The target was an AlpA family transcriptional regulator.

Target sequence: MPNSSQDGDTLINKQTVSFKVGFGKTKLAEMVKNNQFPQPIRFSQNCIRWRLSEVNQWIEEQAATRNIQGGNE

Starting nanobody, numbered sequentially along the chain: QVQLQESGGGLVQAGGSLRLSCAASGNDSIPSAMGWYRQAPGKERELVASIFWNGVTKYADSVKGRFTISRDNAKNTVYLQMNSLKPEDTAVYYCAAIYGYVPPSRFDKEENYDYWGQGTQVTVSS

Computed backbone of the complex, before any changes:
Amino acid sequence: MPNSSQDGDTLINKQTVSFKVGFGKTKLAEMVKNNQFPQPIRFSQNCIRWRLSEVNQWIEEQAATRNIQGGNE
Amino acid sequence: QVQLQESGGGLVQAGGSLRLSCAASGNDSIPSAMGWYRQAPGKERELVASIFWNGVTKYADSVKGRFTISRDNAKNTVYLQMNSLKPEDTAVYYCAAIYGYVPPSRFDKEENYDYWGQGTQVTVSS
């Protein structure tokens, strides 16, 4: 989406995060709970958002691990 | 409140083995990383080994091939198998954990470890 040209940081909802990372909402919630994904910003009980920059960075960080074989650094 | 409890330290002859354990309690989530640090008298605390939630490990060069870190996420417990022990391994060994997201490239960085055990003494006699 073209929003990457605007200040570099947009708040996105759970549905958009789920689409971008390819995991269902239940799996995403589990990953957040288990410290495997960036924590959202919680505006209210039913209003949570992520910074787009943090989600994109997370994707890049996971892509970089495909070349890491346990203990081979 | 997260608490880390180490066990398995003690006195051992050079060439011997010890197995350290550290159980985390007080938080049901899986820590993103757990690790072992050590501090000998008069020296700075240093990484021994760390293990990420997905099983990726990092070791200090001085222990590679002799020490093995593993974790049991169901029990939130980390283990350190220490073989071929040397007098230079004598130190207080601290268990540590990260309860927050950390990039895979930084789980071995001490500044990211928020929770620490009280330490267990390992003494290797010649």
């Amino acid at each position: 989406m073209p929003n990457s040209s605007q200040d570099g940081d947009t708040l996105i909802n759970k549905q958009t995060v789920s689409f971008k990372v390819g995991f269902g909402k239940t799996k995403l919630a589990e990953m957040v709970k288990n410290n495997q994904f960036p924590q959202p910003i919680r505006f209210s009980q039913n209003c949570i958002r992520w910074r787009l920059s943090e989600v994109n960075q997370w994707i890049e960080e996971q892509a970089a691990t495909r070349n890491i074989q346990g203990g081979n650094e | 409140q997260v608490q880390l409890q180490e066990s398995g330290g003690g006195l051992v002859q050079a060439g011997g083995s010890l197995r350290l354990s550290c159980a985390a309690s007080g938080n049901d989530s899986i820590p993103s990383a757990m690790g072992w640090y050590r501090q000998a008298p008069g020296k700075e605390r240093e990484l021994v080994a760390s293990i990420f939630w997905n099983g990726v490990t990092k070791y200090a060069d001085s222990v590679k091939g002799r020490f093995t870190i593993s974790r049991d996420n169901a029990k939130n417990t980390v283990y350190l198998q220490m073989n071929s022990l040397k007098p230079e391994d004598t130190a207080v060994y601290y268990c540590a954990a990260i309860y927050g997201y950390v990039p895979p490239s930084r789980f071995d960085k001490e500044e990211n470890y928020d929770y620490w055990g009280q330490g267990t003494q390992v003494t290797v006699s010649s």

The structures were modelled rather than measured, so every effect on binding should be read as a prediction.

## Round 1: Y101W

Replacing Y101 in CDR3 with tryptophan made the modelled interface deteriorate. The tyrosine had rested against the target's Q36, F37 and W58 and formed hydrogen bonds to its E61 and Q62. The variant could not be placed reliably, so its contacts were unknown. The larger double ring may have been too much for this site, and the tyrosine stayed.

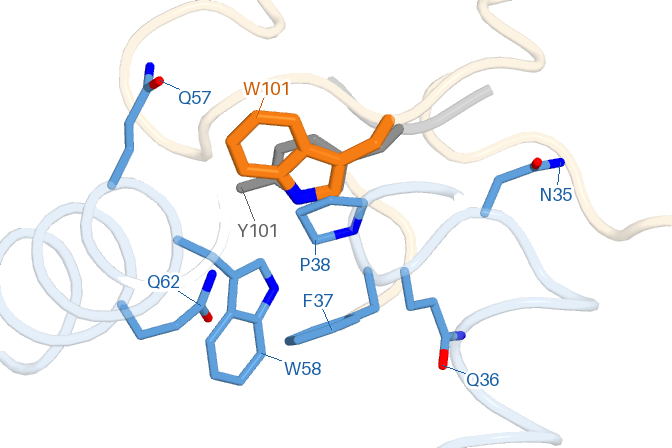
Y101W near target residues Q36, F37, W58 and Q62, with the old side chain in gray, the new one in orange and the target's residues in blue. Only one of the repeated predictions is pictured each time, with dashes for its possible hydrogen bonds; the text goes by what most predictions agree on, which may be fewer bonds.

## Round 2: P104S

P104S, further along CDR3, left computed binding about where it was. Proline had leaned on E61 and T65 of a target helix, whereas serine only grazed them, and the binder's Y101 lost its hydrogen bond to the target's Q62. Apparently neither the rigid proline ring nor that bond was essential. The starting sequence remained the best design so far.

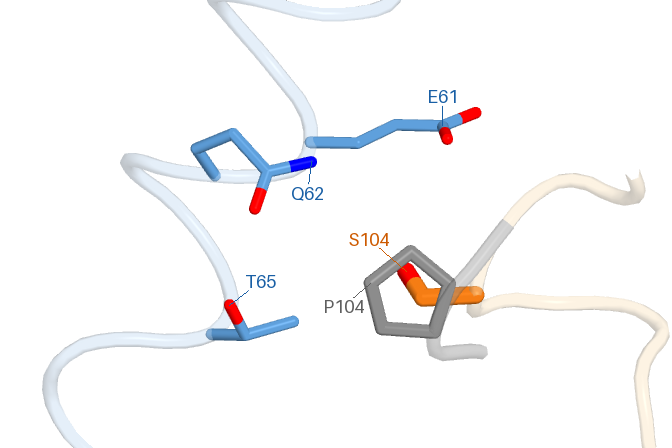
P104S beside target residues E61, Q62 and T65.

## Round 3: I30R

With I30R in CDR1, computed binding went up, and the replacement was kept. Like isoleucine, arginine lay against the target's N34 and used its backbone to hydrogen-bond with N34 and N35. The differences were elsewhere. The binder's S29 settled against the target's K33, while S29 and G100 lost their hydrogen bonds to N35 and Y101 lost its bond to Q62. Arginine gained no partner of its own, so the contacts did not explain the improvement.

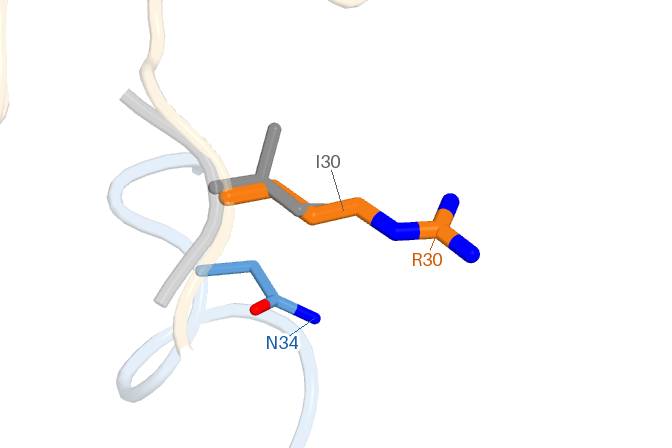
I30R next to the target's N34.

## Round 4: Y101I

Y101I ranked far lower than the best design so far and was dropped. In that design the tyrosine covered the target's Q36, F37, P38 and W58 and was hydrogen-bonded to E61. With isoleucine, no dependable binding arrangement emerged. Hydrophobicity alone seemed insufficient here, perhaps because a short, branched side chain cannot offer the flat face of a ring.

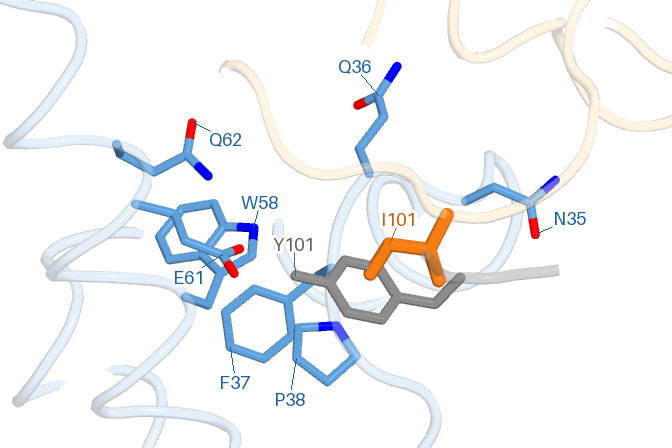
Y101I among target residues N35 to P38, W58, E61 and Q62.

## Round 5: G100R

The modelled interface improved with G100R in CDR3, and this replacement was carried forward alongside I30R. Arginine, like glycine, merely brushed the target's N35. Its neighbour Y101, however, now lay against N35 and recovered the hydrogen bond to the target's Q62. The benefit may therefore have been indirect: glycine makes a backbone very flexible, and replacing it could have steadied the loop that presents Y101.

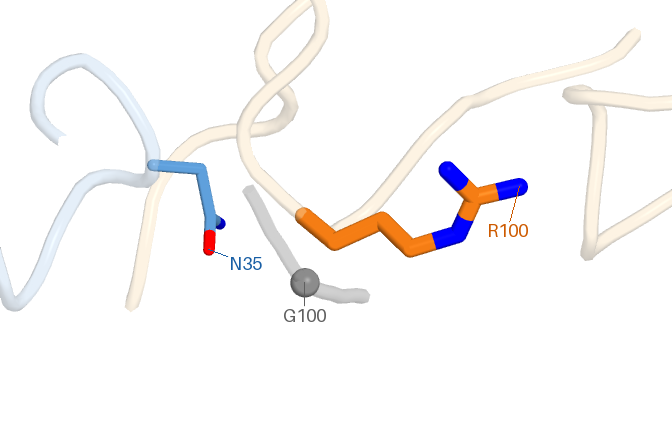
G100R near the target's N35.

## Round 6: S29A

Trimming S29 in CDR1 to alanine was predicted to be harmless. Both residues sat against the target's K33. The serine had already lost its hydrogen bond to the target's N35 in round 3, so its hydroxyl probably had little left to contribute. With nothing gained, serine was retained.

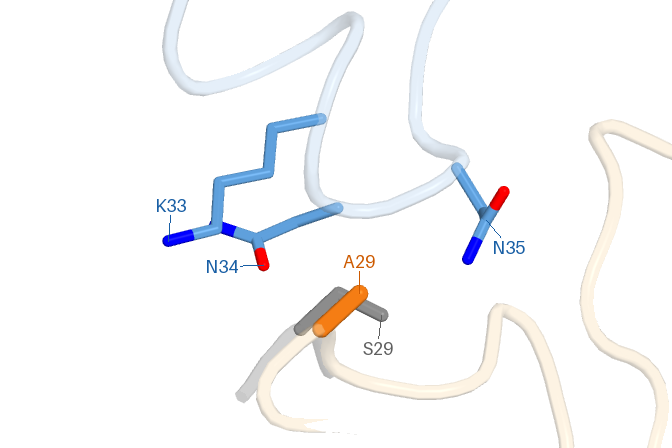
S29A beside target residues K33, N34 and N35.

## Round 7: S32I

Computed binding went down sharply with S32I, also in CDR1, and the replacement was discarded. The small serine had been tucked against N35 in the target's loop, and the isoleucine variant gave no trustworthy pose. Crowding was a plausible cause, since isoleucine branches close to the backbone and needs much more room. Losing the polar hydroxyl could also have mattered.

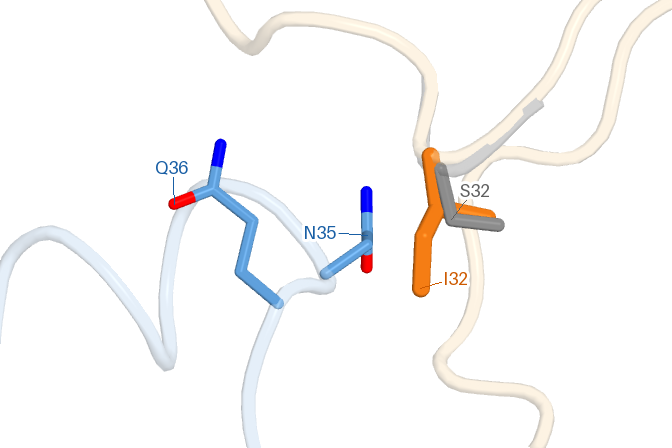
S32I laid onto the earlier design's pose, with target residues N35 and Q36.

## Round 8: S29H

S29H was computed to be unfavorable, so serine stayed. Histidine preserved the contact with the target's K33 and even added a hydrogen bond to that residue's backbone, so the contacts did not account for the decline. Given that alanine had been tolerated, the position may simply prefer a small residue. An extra hydrogen bond was no guarantee of a better design.

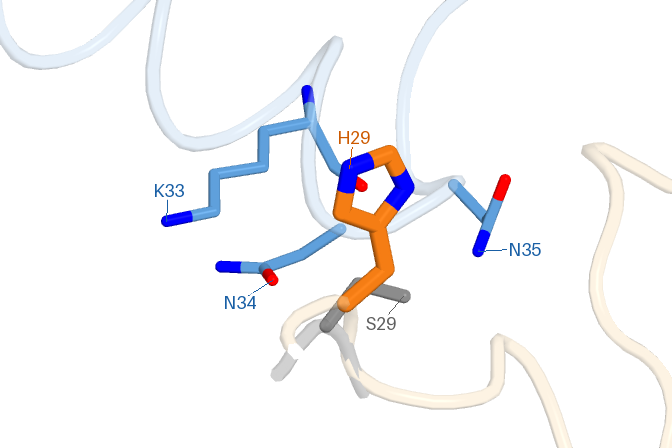
S29H alongside target residues K33, N34 and N35.

## Round 9: W53K

The modelled interface deteriorated severely with W53K in CDR2, and the replacement was rejected. Tryptophan had rested on the target's Q36, while the lysine variant could not be positioned with any certainty. Lysine exchanges a broad, rigid ring for a flexible chain with a charged tip. The likely reading was that this spot needed the ring's surface, tolerated the charge poorly, or both.

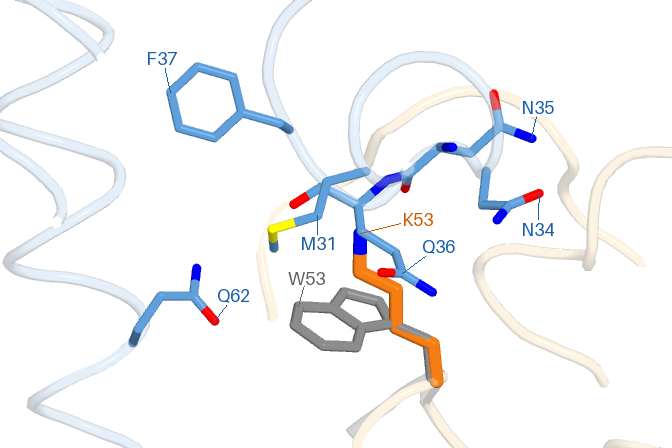
W53K laid onto the earlier design's pose, with target residues M31, N34 to F37 and Q62.

## Round 10: Y99E

Y99E in CDR3 was predicted to be very harmful and was not kept. The tyrosine had made only glancing contact with the target's N35, yet the glutamate variant had no convincing pose. So little contact could not explain so large a loss. The ring may have supported the shape of CDR3, or a negative charge may have been unwelcome there.

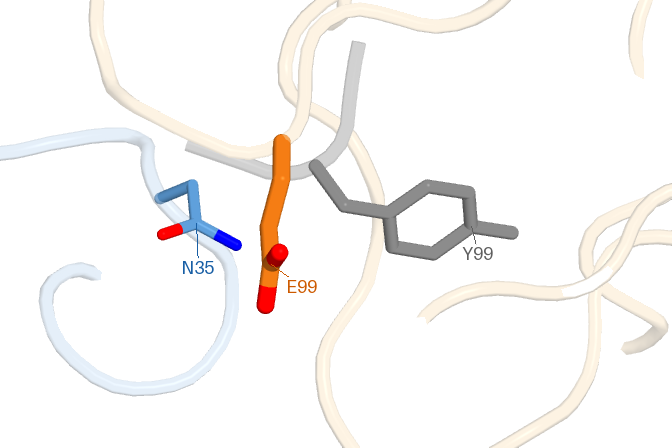
Y99E near the target's N35.

## Round 11: P104L

P104L was computed to be favorable and joined I30R and G100R in the best design so far. Leucine kept proline's contacts with the target's E61 and T65 and added a hydrogen bond from its backbone to E61. The binder's W53 also came to rest against the target's Q62. In exchange, Y101 lost its hydrogen bonds to E61 and Q62, and the binder's P103 eased away from E61.

Unlike proline, leucine has a backbone NH to donate. So does serine, however, which had brought no gain in round 2. The advantage probably came from pairing that freed NH with a side chain large enough to stay against the helix.

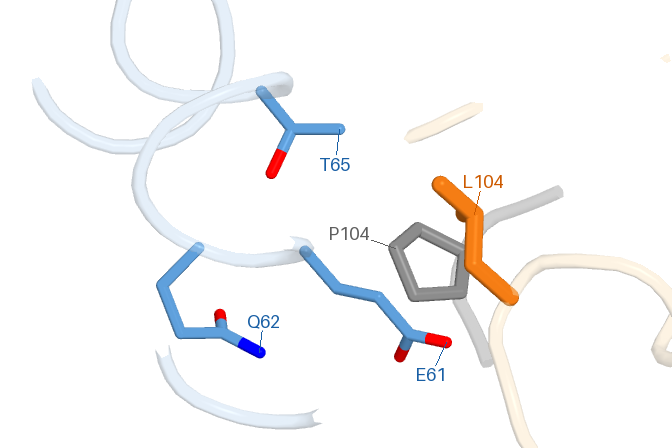
P104L against target residues E61, Q62 and T65.

## Round 12: Y101F

Removing the tyrosine hydroxyl with Y101F made no real difference to computed binding. Phenylalanine covered the same target residues as tyrosine: N35, Q36, F37, P38 and W58. The hydrogen bonds at this position had already disappeared in round 11, so the ring seemed to be doing the work. The design continued with tyrosine.

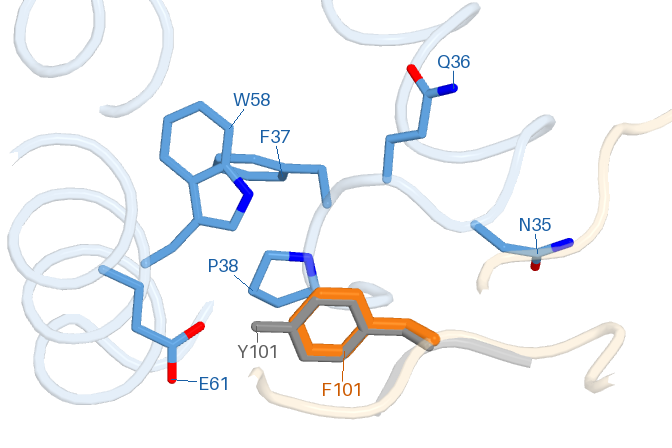
Y101F among target residues N35 to P38, W58 and E61.

## Round 13: G55N

G55N in CDR2 ranked about level with the best design so far and was not adopted. Glycine had just skimmed the target's I68, and asparagine extended that faint contact to G70 and G71, near the end of the target chain. Its amide found no hydrogen-bond partner on the target, consistent with a position at the rim of the interface.

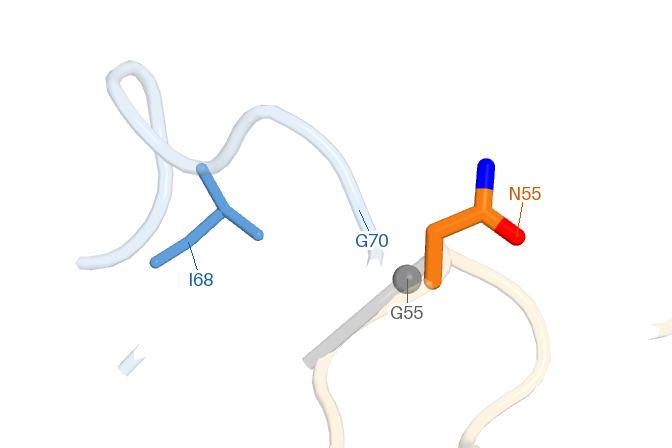
G55N near target residues I68 and G70.

## Round 14: P103F

The modelled interface was neither better nor worse with P103F in CDR3. Proline had hardly reached the target's Q57 and E61, whereas phenylalanine spread across P38, E54, Q57, W58 and E61. Meanwhile the binder's L104 lost its hold on the target's T65. That loss, or the cost of covering acidic side chains with a nonpolar ring, may have cancelled the wider contact. Proline was retained.

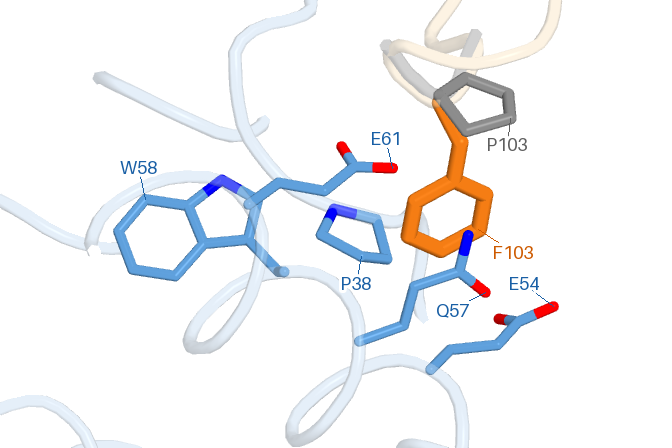
P103F with target residues P38, E54, Q57, W58 and E61.

## Round 15: G55D

Introducing a negative charge with G55D was predicted to be harmless, though no help either. The faint contact shifted from the target's I68 to its G70, and nothing firmer formed. Together with the asparagine result, this suggested that the position contributed little directly and could accept small polar side chains. Glycine stayed.

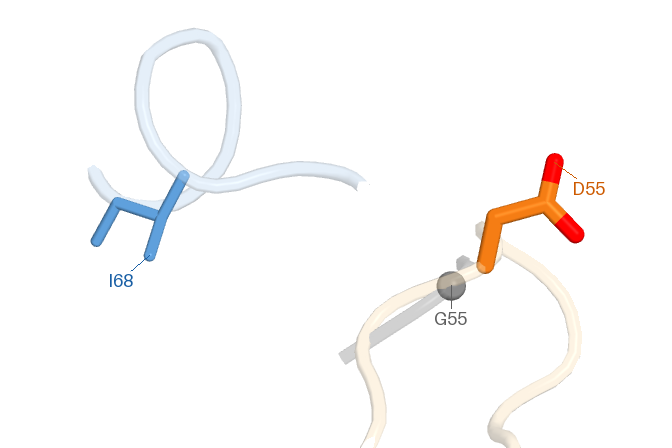
G55D near the target's I68.

## Round 16: Y101H

Computed binding held roughly steady with Y101H, and tyrosine was again kept. Histidine stayed against the target's F37 and P38 but gave up the tyrosine's contacts with N35, Q36 and W58. Across all the variants here, single aromatic rings had been accepted, while tryptophan and isoleucine had not. That pointed to ring shape and size as the requirement, although the two failures were tested in earlier versions of the design.

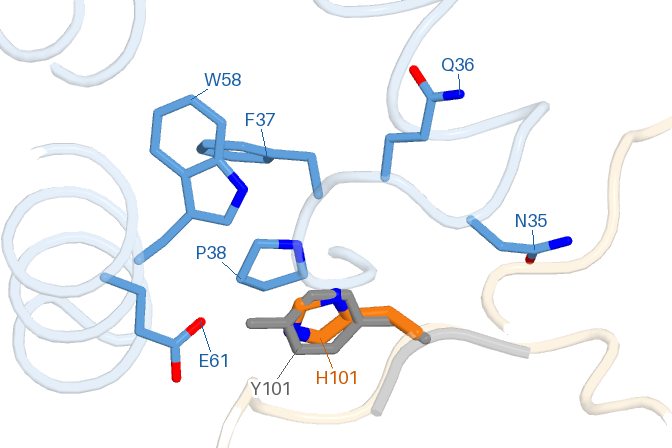
Y101H among target residues N35 to P38, W58 and E61.

## Round 17: R30L

R30L in CDR1 was computed to be neutral, and arginine remained. Leucine made the same backbone hydrogen bonds to the target's N34 and N35 and the same contact with N34. The gain in round 3 was therefore unlikely to have depended on positive charge. Arginine and leucine both lack isoleucine's branch next to the backbone, which may have eased the loop's conformation, but leucine and isoleucine were never compared directly.

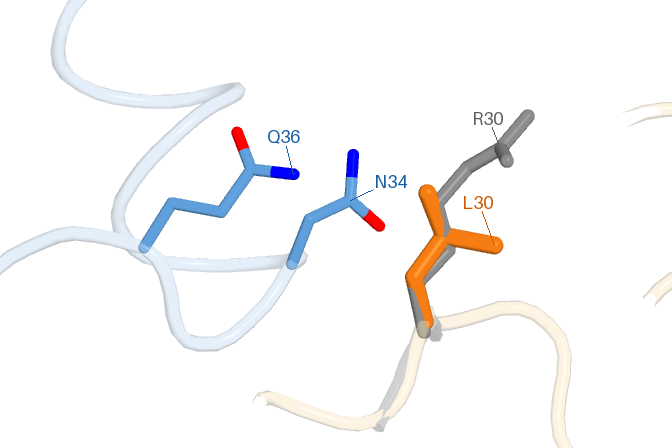
R30L beside target residues N34 and Q36.

## What the predictions favor

The best design overall was I30R + G100R + P104L. It ranked far higher than the starting nanobody, though its interface was predicted with only moderate confidence.

Final sequence: QVQLQESGGGLVQAGGSLRLSCAASGNDSRPSAMGWYRQAPGKERELVASIFWNGVTKYADSVKGRFTISRDNAKNTVYLQMNSLKPEDTAVYYCAAIYRYVPLSRFDKEENYDYWGQGTQVTVSS

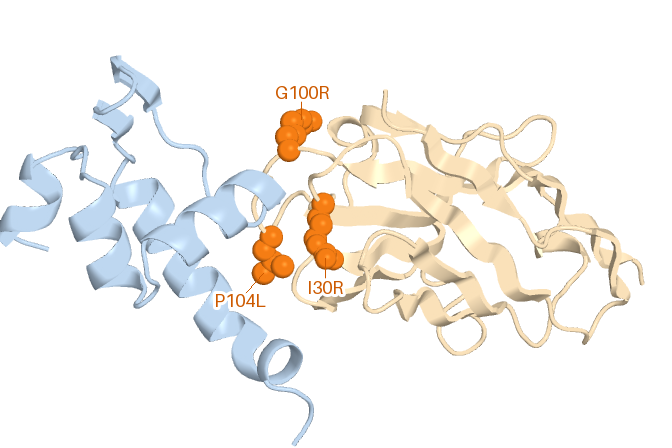
The whole final complex, with the target in pale blue, the binder in pale orange and the side chains that differ from the start as orange spheres.

The modelled interface centred on the target's loop from N35 to P38 and the helix carrying W58, E61, Q62 and T65. The predictions favored a single aromatic ring at binder position 101, against that loop and W58. They also favored keeping W53, which ended up against the target's M31, Q36, W58 and Q62. Along the helix, leucine did best at binder position 104, combining nonpolar contact with a backbone hydrogen bond to E61. The binder's N54 hydrogen-bonded to T65 and its V56 rested on T65 and I68, but neither was tested.

Near the target's K33 to N35, the models favored a small residue at binder position 29 and serine at 32. Position 30 bonded through its backbone and did equally well with arginine or leucine. Arginine outperformed glycine at 100, probably indirectly, while the replacements at 55 and 103 changed little.

The replacements to avoid, by these predictions, were tryptophan or isoleucine at 101, histidine at 29, isoleucine at 32, and charged residues in place of the rings, as in W53K and Y99E.